The starting design is a 63-residue minibinder that lays two helices against a largely helical face of a bacterial DUF1284 domain-containing protein.

Target: MSYINLRPHHFLCIPGYKGYGYSKKFEVNMEKVIKSLTQGVNVKITLGNDDICEHCLSPNSSLCSQAYTEKLDSTVMGILGLKEGEVVDFQEKIDVLKKIMTPLAHQKICKQCVWMKKGLCADTFKK

Starting design: SMNEPMAEGLKDLARDLFQKGEWKYVDNVLTILEDMAEVEEDQELKDEIRKFVREMREKVAQQ

Folding the sequences together gives this model.
Amino acid sequence: MSYINLRPHHFLCIPGYKGYGYSKKFEVNMEKVIKSLTQGVNVKITLGNDDICEHCLSPNSSLCSQAYTEKLDSTVMGILGLKEGEVVDFQEKIDVLKKIMTPLAHQKICKQCVWMKKGLCADTFKK
Amino acid sequence: SMNEPMAEGLKDLARDLFQKGEWKYVDNVLTILEDMAEVEEDQELKDEIRKFVREMREKVAQQ
């Protein structure tokens, strides 16, 4: 059985994805991942590089602080009660996030993310 | 510190969840905040988070 490997903080990012990213390769891969999730492919909760990180411009990009993204992962795991290696339904967890997350909390939690600073994620959890 | 905006967002989230009666998710968020405080090097931020968690747990216990 195949899975999408997904680190927890990407649950905050995918719902707001607007087709903009680090590179064309990243954008093509993100669209492929989203298609799989829409078709019902389950997520295996992964810490470290996941199927989205595989096609970043550089694993060591200065645009993505490892310490910060690891704290985001821990935060989302805690909010949703996720465990590493757990297999989950993506939309089920997104539905929980849409119920409980607010735009202001999201903005503050993700304040140091380059995409949030550029204003690309502001609408993710608006009603 | 890097944690300060995240802690503020989590405090806001905990307050909103409390007003909505989502006790399970209040507890989840308070546990995150407590873990953040445990490793926080900024003593003022650490104390602020611990005070918030203590006070919110008291409010939850009264429900």

On the binder's first helix, M6, L10, L13 and L17 meet a target surface that includes Y68, L72, T75, I100, M101, A105 and I109, while binder D12 forms a salt bridge with target K108. On the second, Y25 rests against target V96 and I100, N28 hydrogen-bonds to the backbone of target I79, and I32 covers target T75, G78 and I79.

All structures and effects on binding here are computed, not measured. Every change is made to the binder's running best, initially the starting design.

True or false: E8->R would favor binding to the target.

Prediction: False; it would disfavor binding. Either residue at this first-helix position only grazes target K108. Replacing a negative charge with a positive one near that lysine may turn attraction into repulsion.

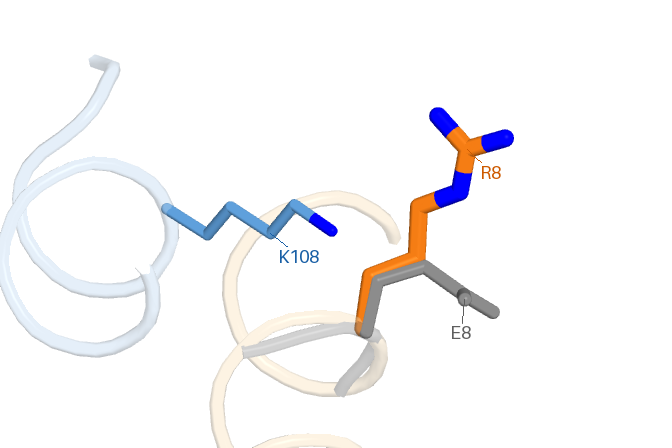
E8->R beside target K108, with the old side chain gray, the new one orange and target residues blue. These views use one predicted model apiece and draw its polar contacts as dashes; only those that persist from model to model count as bonds in the text.

Does the L10->R mutant bind less or more avidly than the running best?

Prediction: Far less avidly. L10 sits against target T75 and I109, and the mutant finds no reliable placement. A long, charged side chain probably cannot replace leucine's greasy packing.

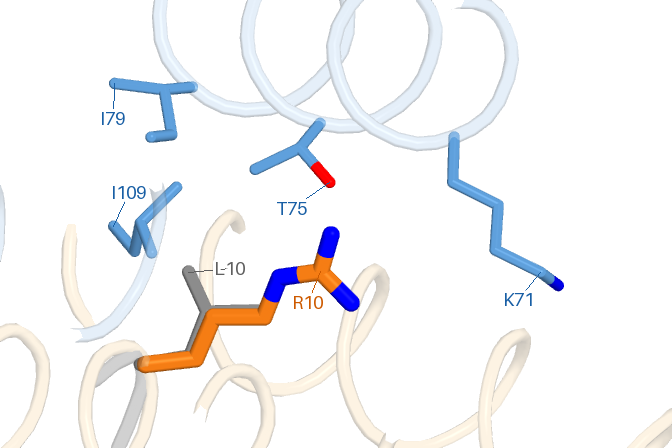
L10->R, overlaid on the earlier pose, with target T75, I79 and I109.

Does the G9->Y + N28->W mutant hold onto the target as well as before?

Prediction: No, much less well. G9 lies just within reach of target A105, K108 and I109, and N28 supplies the bond to the target backbone. With both enlarged, the binding position becomes uncertain, and this mutant alone cannot assign blame.

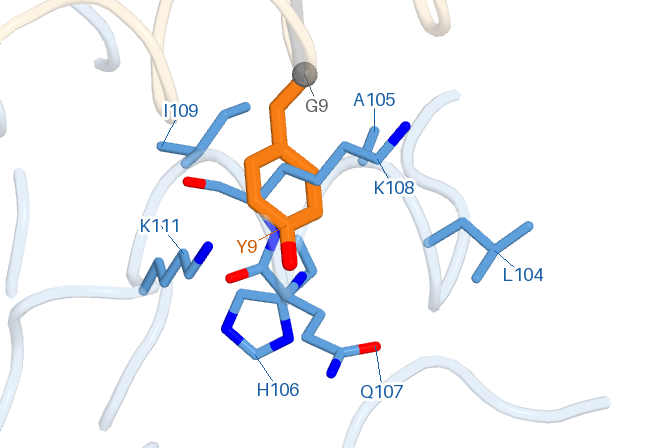
G9->Y, overlaid on the earlier pose, with target A105, K108 and I109.

What verdict would you give G9->Y alone?

Prediction: Very unfavorable; binding drops sharply. The tyrosine is enough to leave the binder without a dependable fit. Glycine, having no side chain, probably lets the first helix approach the target closely where a ring would collide.

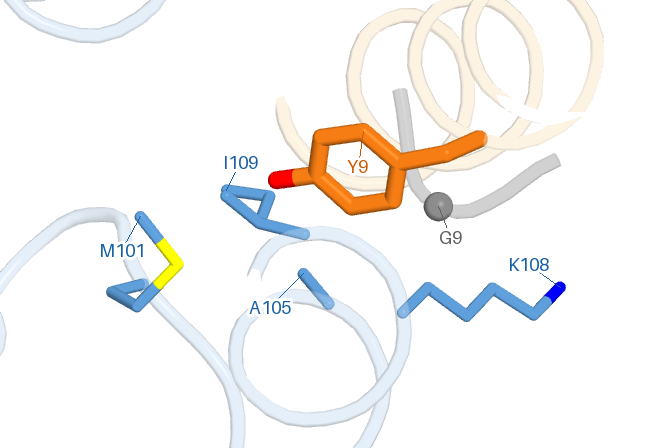
G9->Y with target M101, A105, K108 and I109.

Say whether N28->Y raises binding.

Prediction: It does. The hydrogen bond to target I79 gives way to light contact with target G78, I79 and G81, which does not readily explain the gain. This mutant becomes the running best.

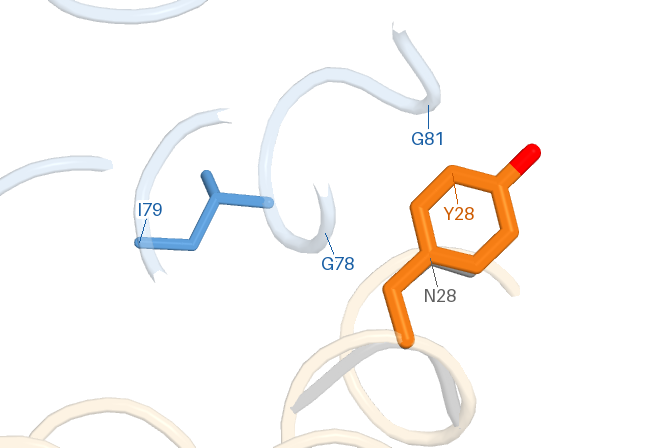
N28->Y with target G78, I79 and G81.

If built, would L13->F + D16->L beat the running best?

Prediction: Probably not; it would fall far short. L13 nestles against target M101 and A105, and D16 against target T102. The mutant has no convincing docked arrangement. Crowding by the ring or loss of the polar aspartate could be responsible.

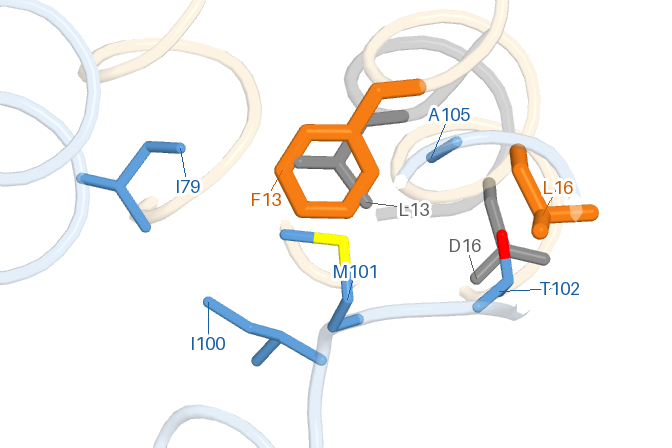
L13->F + D16->L with target M101, T102 and A105.

True or false: K20->Q would favor binding.

Prediction: False; it would strongly disfavor binding. Binder K20 lies near the like charge of target K127, whereas glutamine just brushes target K99. Removing a repulsion might be expected to help, so the contacts leave this loss unexplained.

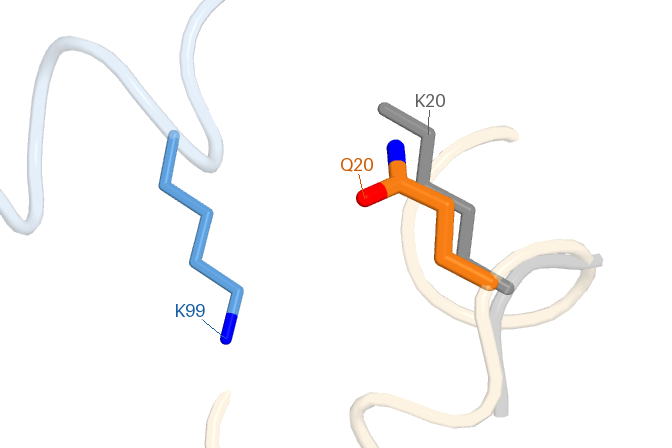
K20->Q with target K99.

Does D12->N + L17->M bind less or more avidly than the running best?

Prediction: Far less avidly. Asparagine lacks the charge for the salt bridge to target K108, and methionine puts a more flexible chain where leucine meets target I100. No trustworthy complex emerges, and either change could contribute.

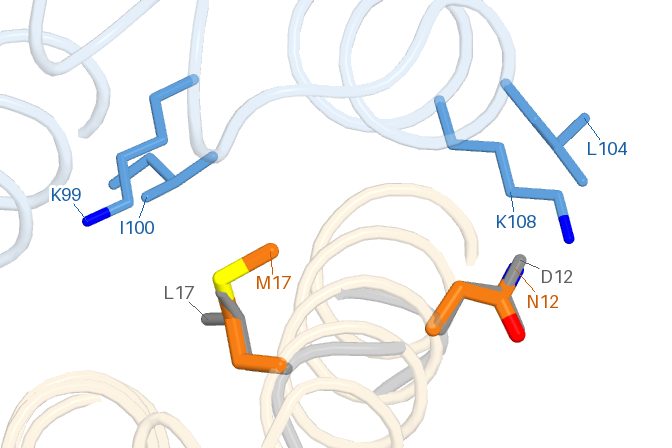
D12->N + L17->M, overlaid on the earlier pose, with target I100 and K108.

Does the D12->Q mutant keep as good a grip as before?

Prediction: No, it holds on less well. Glutamine lies against target L104, A105 and K108 without the salt bridge. Binder D16 and K20 gain hydrogen bonds to target T102 and the K99 backbone, but these apparently cannot make up for the charge pair.

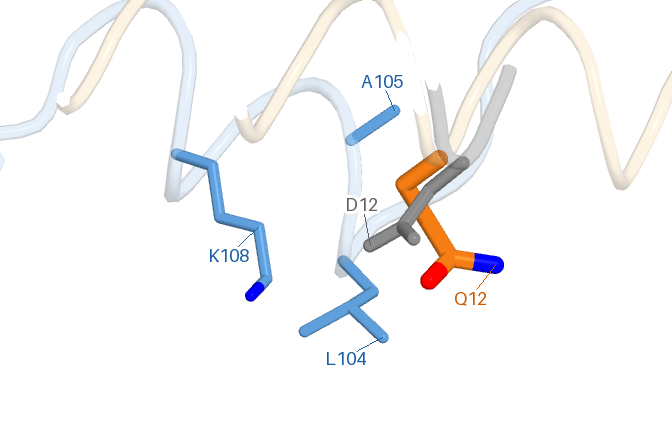
D12->Q with target L104, A105 and K108.

What is your verdict on M6->E + D16->N?

Prediction: Very unfavorable; binding falls steeply. M6 reaches across target Y68, K71, L72 and I109, while D16 meets target T102. The mutant's placement is unresolved. Putting a charge into methionine's mostly nonpolar pocket is a plausible cause, though it is not tested alone.

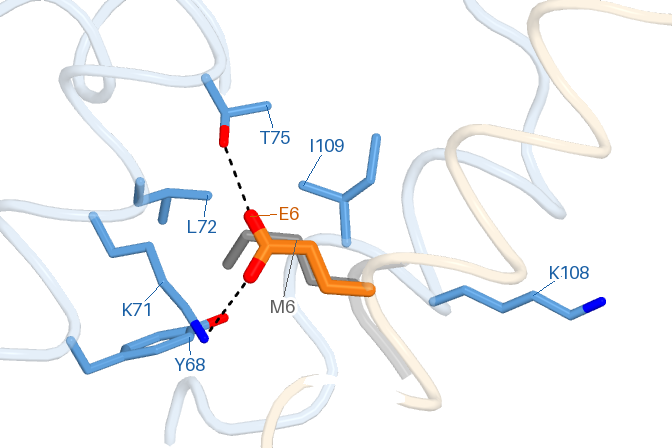
M6->E with target Y68, K71, L72 and I109.

Say whether Y28->L raises binding.

Prediction: It doesn't; it lowers it greatly. Leucine presses on target I79 where tyrosine only skims, but binder L10, Y25 and I32 lose contact with target I109, V96 and T75, respectively. This spot near exposed target backbone may prefer a side chain with a polar group, which asparagine and tyrosine both have.

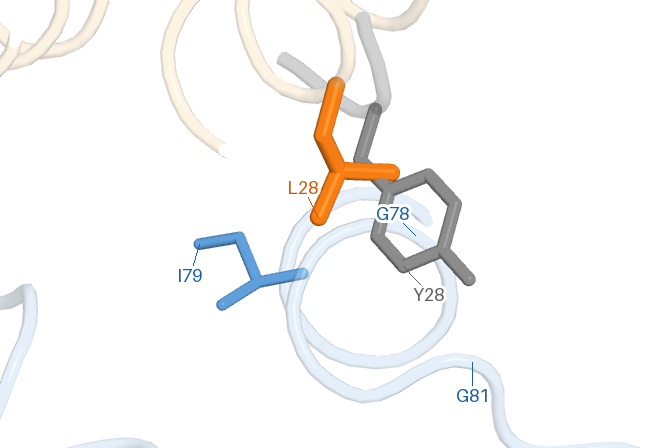
Y28->L with target G78, I79 and G81.

Would I32->V, if made, outdo the running best?

Prediction: Most likely, yes. Valine keeps target T75 and G78 but gives up I79, and binder Y28 now settles against target I79, L80 and G81. The shorter side chain may let the second helix seat better. The running best now carries Y28 and V32.

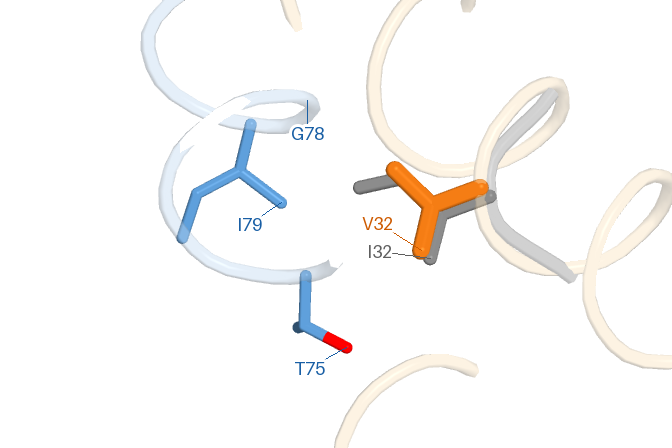
I32->V with target T75, G78 and I79.

True or false: L10->G would favor binding.

Prediction: False; it would strongly disfavor binding. Glycine keeps no lasting hold where leucine touches target T75 and I109, and it may also loosen the helix. Together with the arginine result, this suggests the position needs nonpolar bulk.

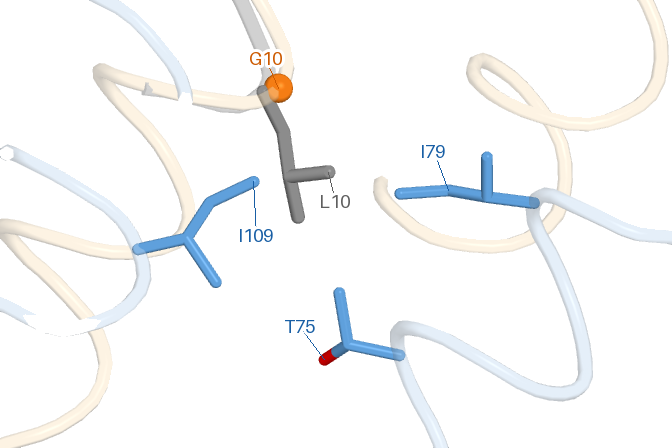
L10->G with target T75, I79 and I109.

Does Y25->L bind less or more avidly than the running best?

Prediction: Far less avidly. Leucine retains target I100 but misses V96, and binder Y28 comes away from target I79 and L80. The broad ring seems necessary to span both nonpolar partners.

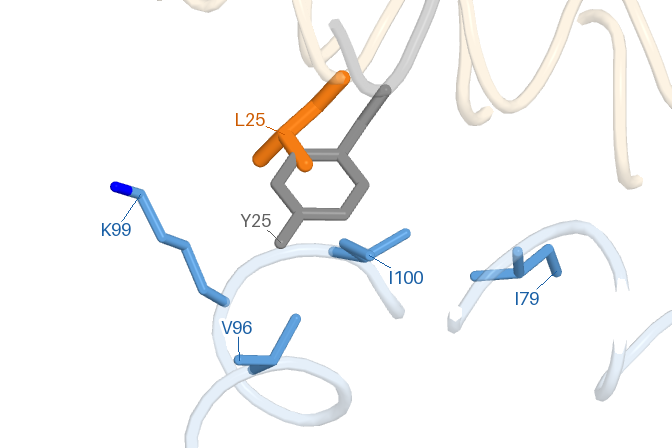
Y25->L with target V96 and I100.

Does Y28->N + V32->T hold onto the target as well as before?

Prediction: Yes, and even better. N28 trades tyrosine's wider contact for the original hydrogen bond to target I79, and also packs against that residue. T32 covers target T75 and G78 as valine does, with a similar shape but a hydroxyl replacing one methyl. This comparison cannot separate the two changes, and both enter the running best.

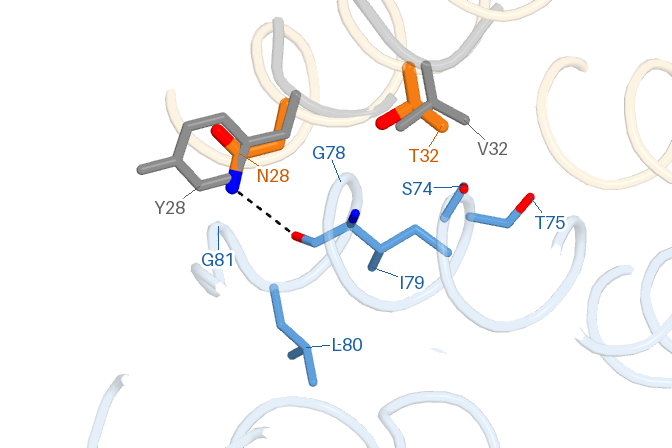
Y28->N + V32->T with target T75, G78, I79 and G81.

What verdict does E8->Y + L13->Y deserve?

Prediction: Very unfavorable; binding drops heavily. E8 is marginal to target K108, while L13 fits against target M101 and A105. The mutant has no clear resting place. As with phenylalanine, a ring at 13 may be too large, although neither is tried alone.

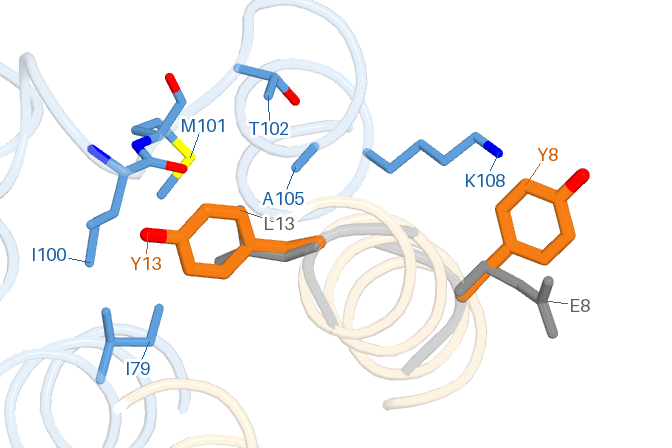
E8->Y + L13->Y, overlaid on the earlier pose, with target M101, A105 and K108.

Say whether N3->D + Y25->E raises binding.

Prediction: It doesn't; it lowers it greatly. At the start of the first helix, D3 adds a salt bridge to its existing contact with target K71. However, E25 keeps only target I100, losing V96, and binder N28 lets go of target I79. The resemblance to Y25->L points toward the missing ring, without proving it.

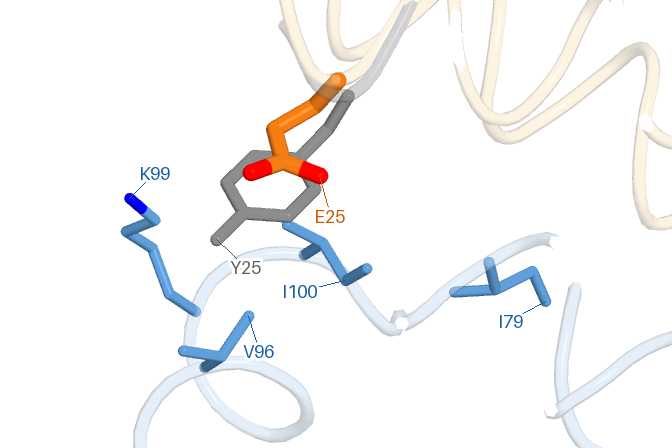
Y25->E with target I79, V96 and I100.

Assuming D16->E + E22->H were built, would it beat the running best?

Prediction: Probably not; they would be about even. The longer E16 firms up a faint contact with target T102, while H22, in the loop between the helices, gives up a salt bridge to target K99 for a glancing touch. The effects may cancel or both be small. The running best stays.

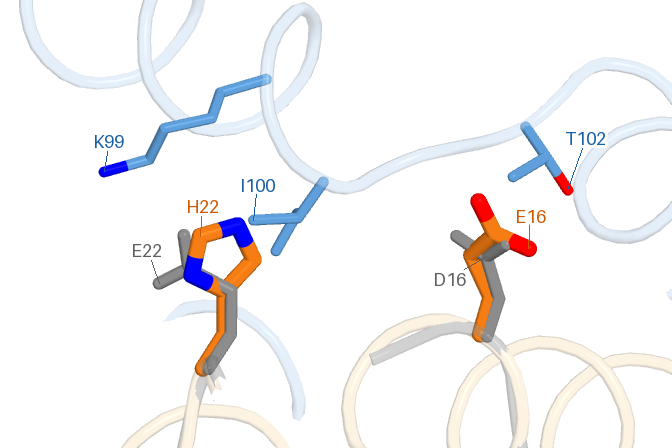
D16->E + E22->H with target K99, I100 and T102.

True or false: P5->A would favor binding.

Prediction: False; it would disfavor binding. Both residues touch target K111, and binder M2 and D16 even gain packing on target Q112 and T102. The contacts do not account for the decline; proline's rigidity may help shape the start of the helix.

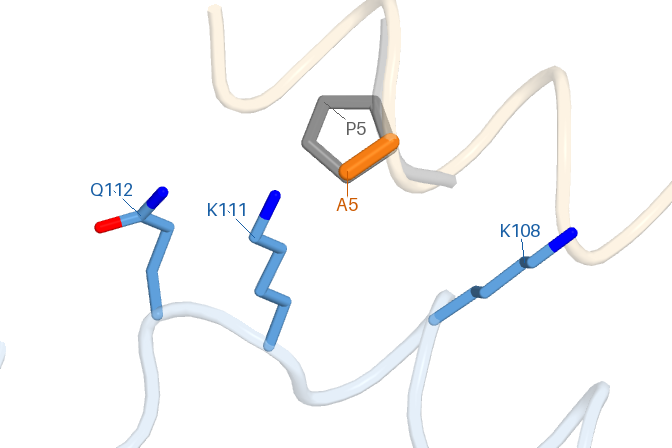
P5->A with target K108, K111 and Q112.

The best design overall comes from Y28->N + V32->T: SMNEPMAEGLKDLARDLFQKGEWKYVDNVLTTLEDMAEVEEDQELKDEIRKFVREMREKVAQQ

Because position 28 returns to asparagine, it differs from the start only by I32->T. That change alone yields far better predicted binding, with a confidently modelled interface.

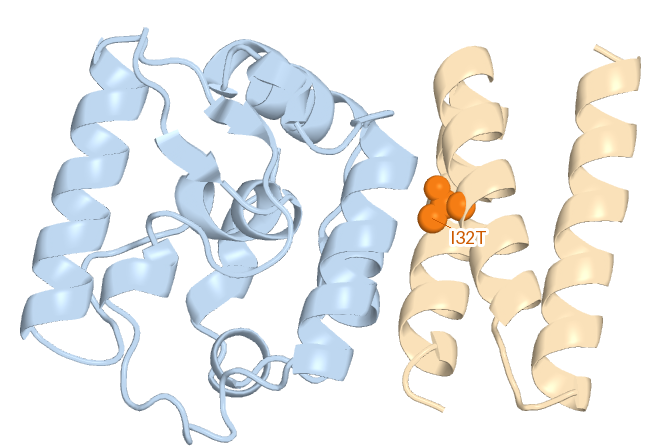
The final complex, with the target pale blue, the binder pale orange and the side chain that differs from the start as orange spheres.

The predictions favor a nonpolar stripe along the binder's first helix: M6 against target Y68, L72 and I109, L10 against target T75 and I79, L13 against target M101 and A105, and L17 against target I100. Of these, only L10 is tested alone. They also favor glycine at 9, an acidic residue at 12 facing target K108, and retention of P5, E8 and K20.

On the second helix, they favor tyrosine at 25 spanning target V96 and I100, asparagine or tyrosine at 28 beside target I79, and a small branched residue at 32 over target T75 and G78, with N28 and T32 the best pairing tried. They argue against bulk at 9, a positive charge at 8, arginine or glycine at 10, loss of the ring at 25, leucine at 28 and, more tentatively, rings at 13 or a charge at 6.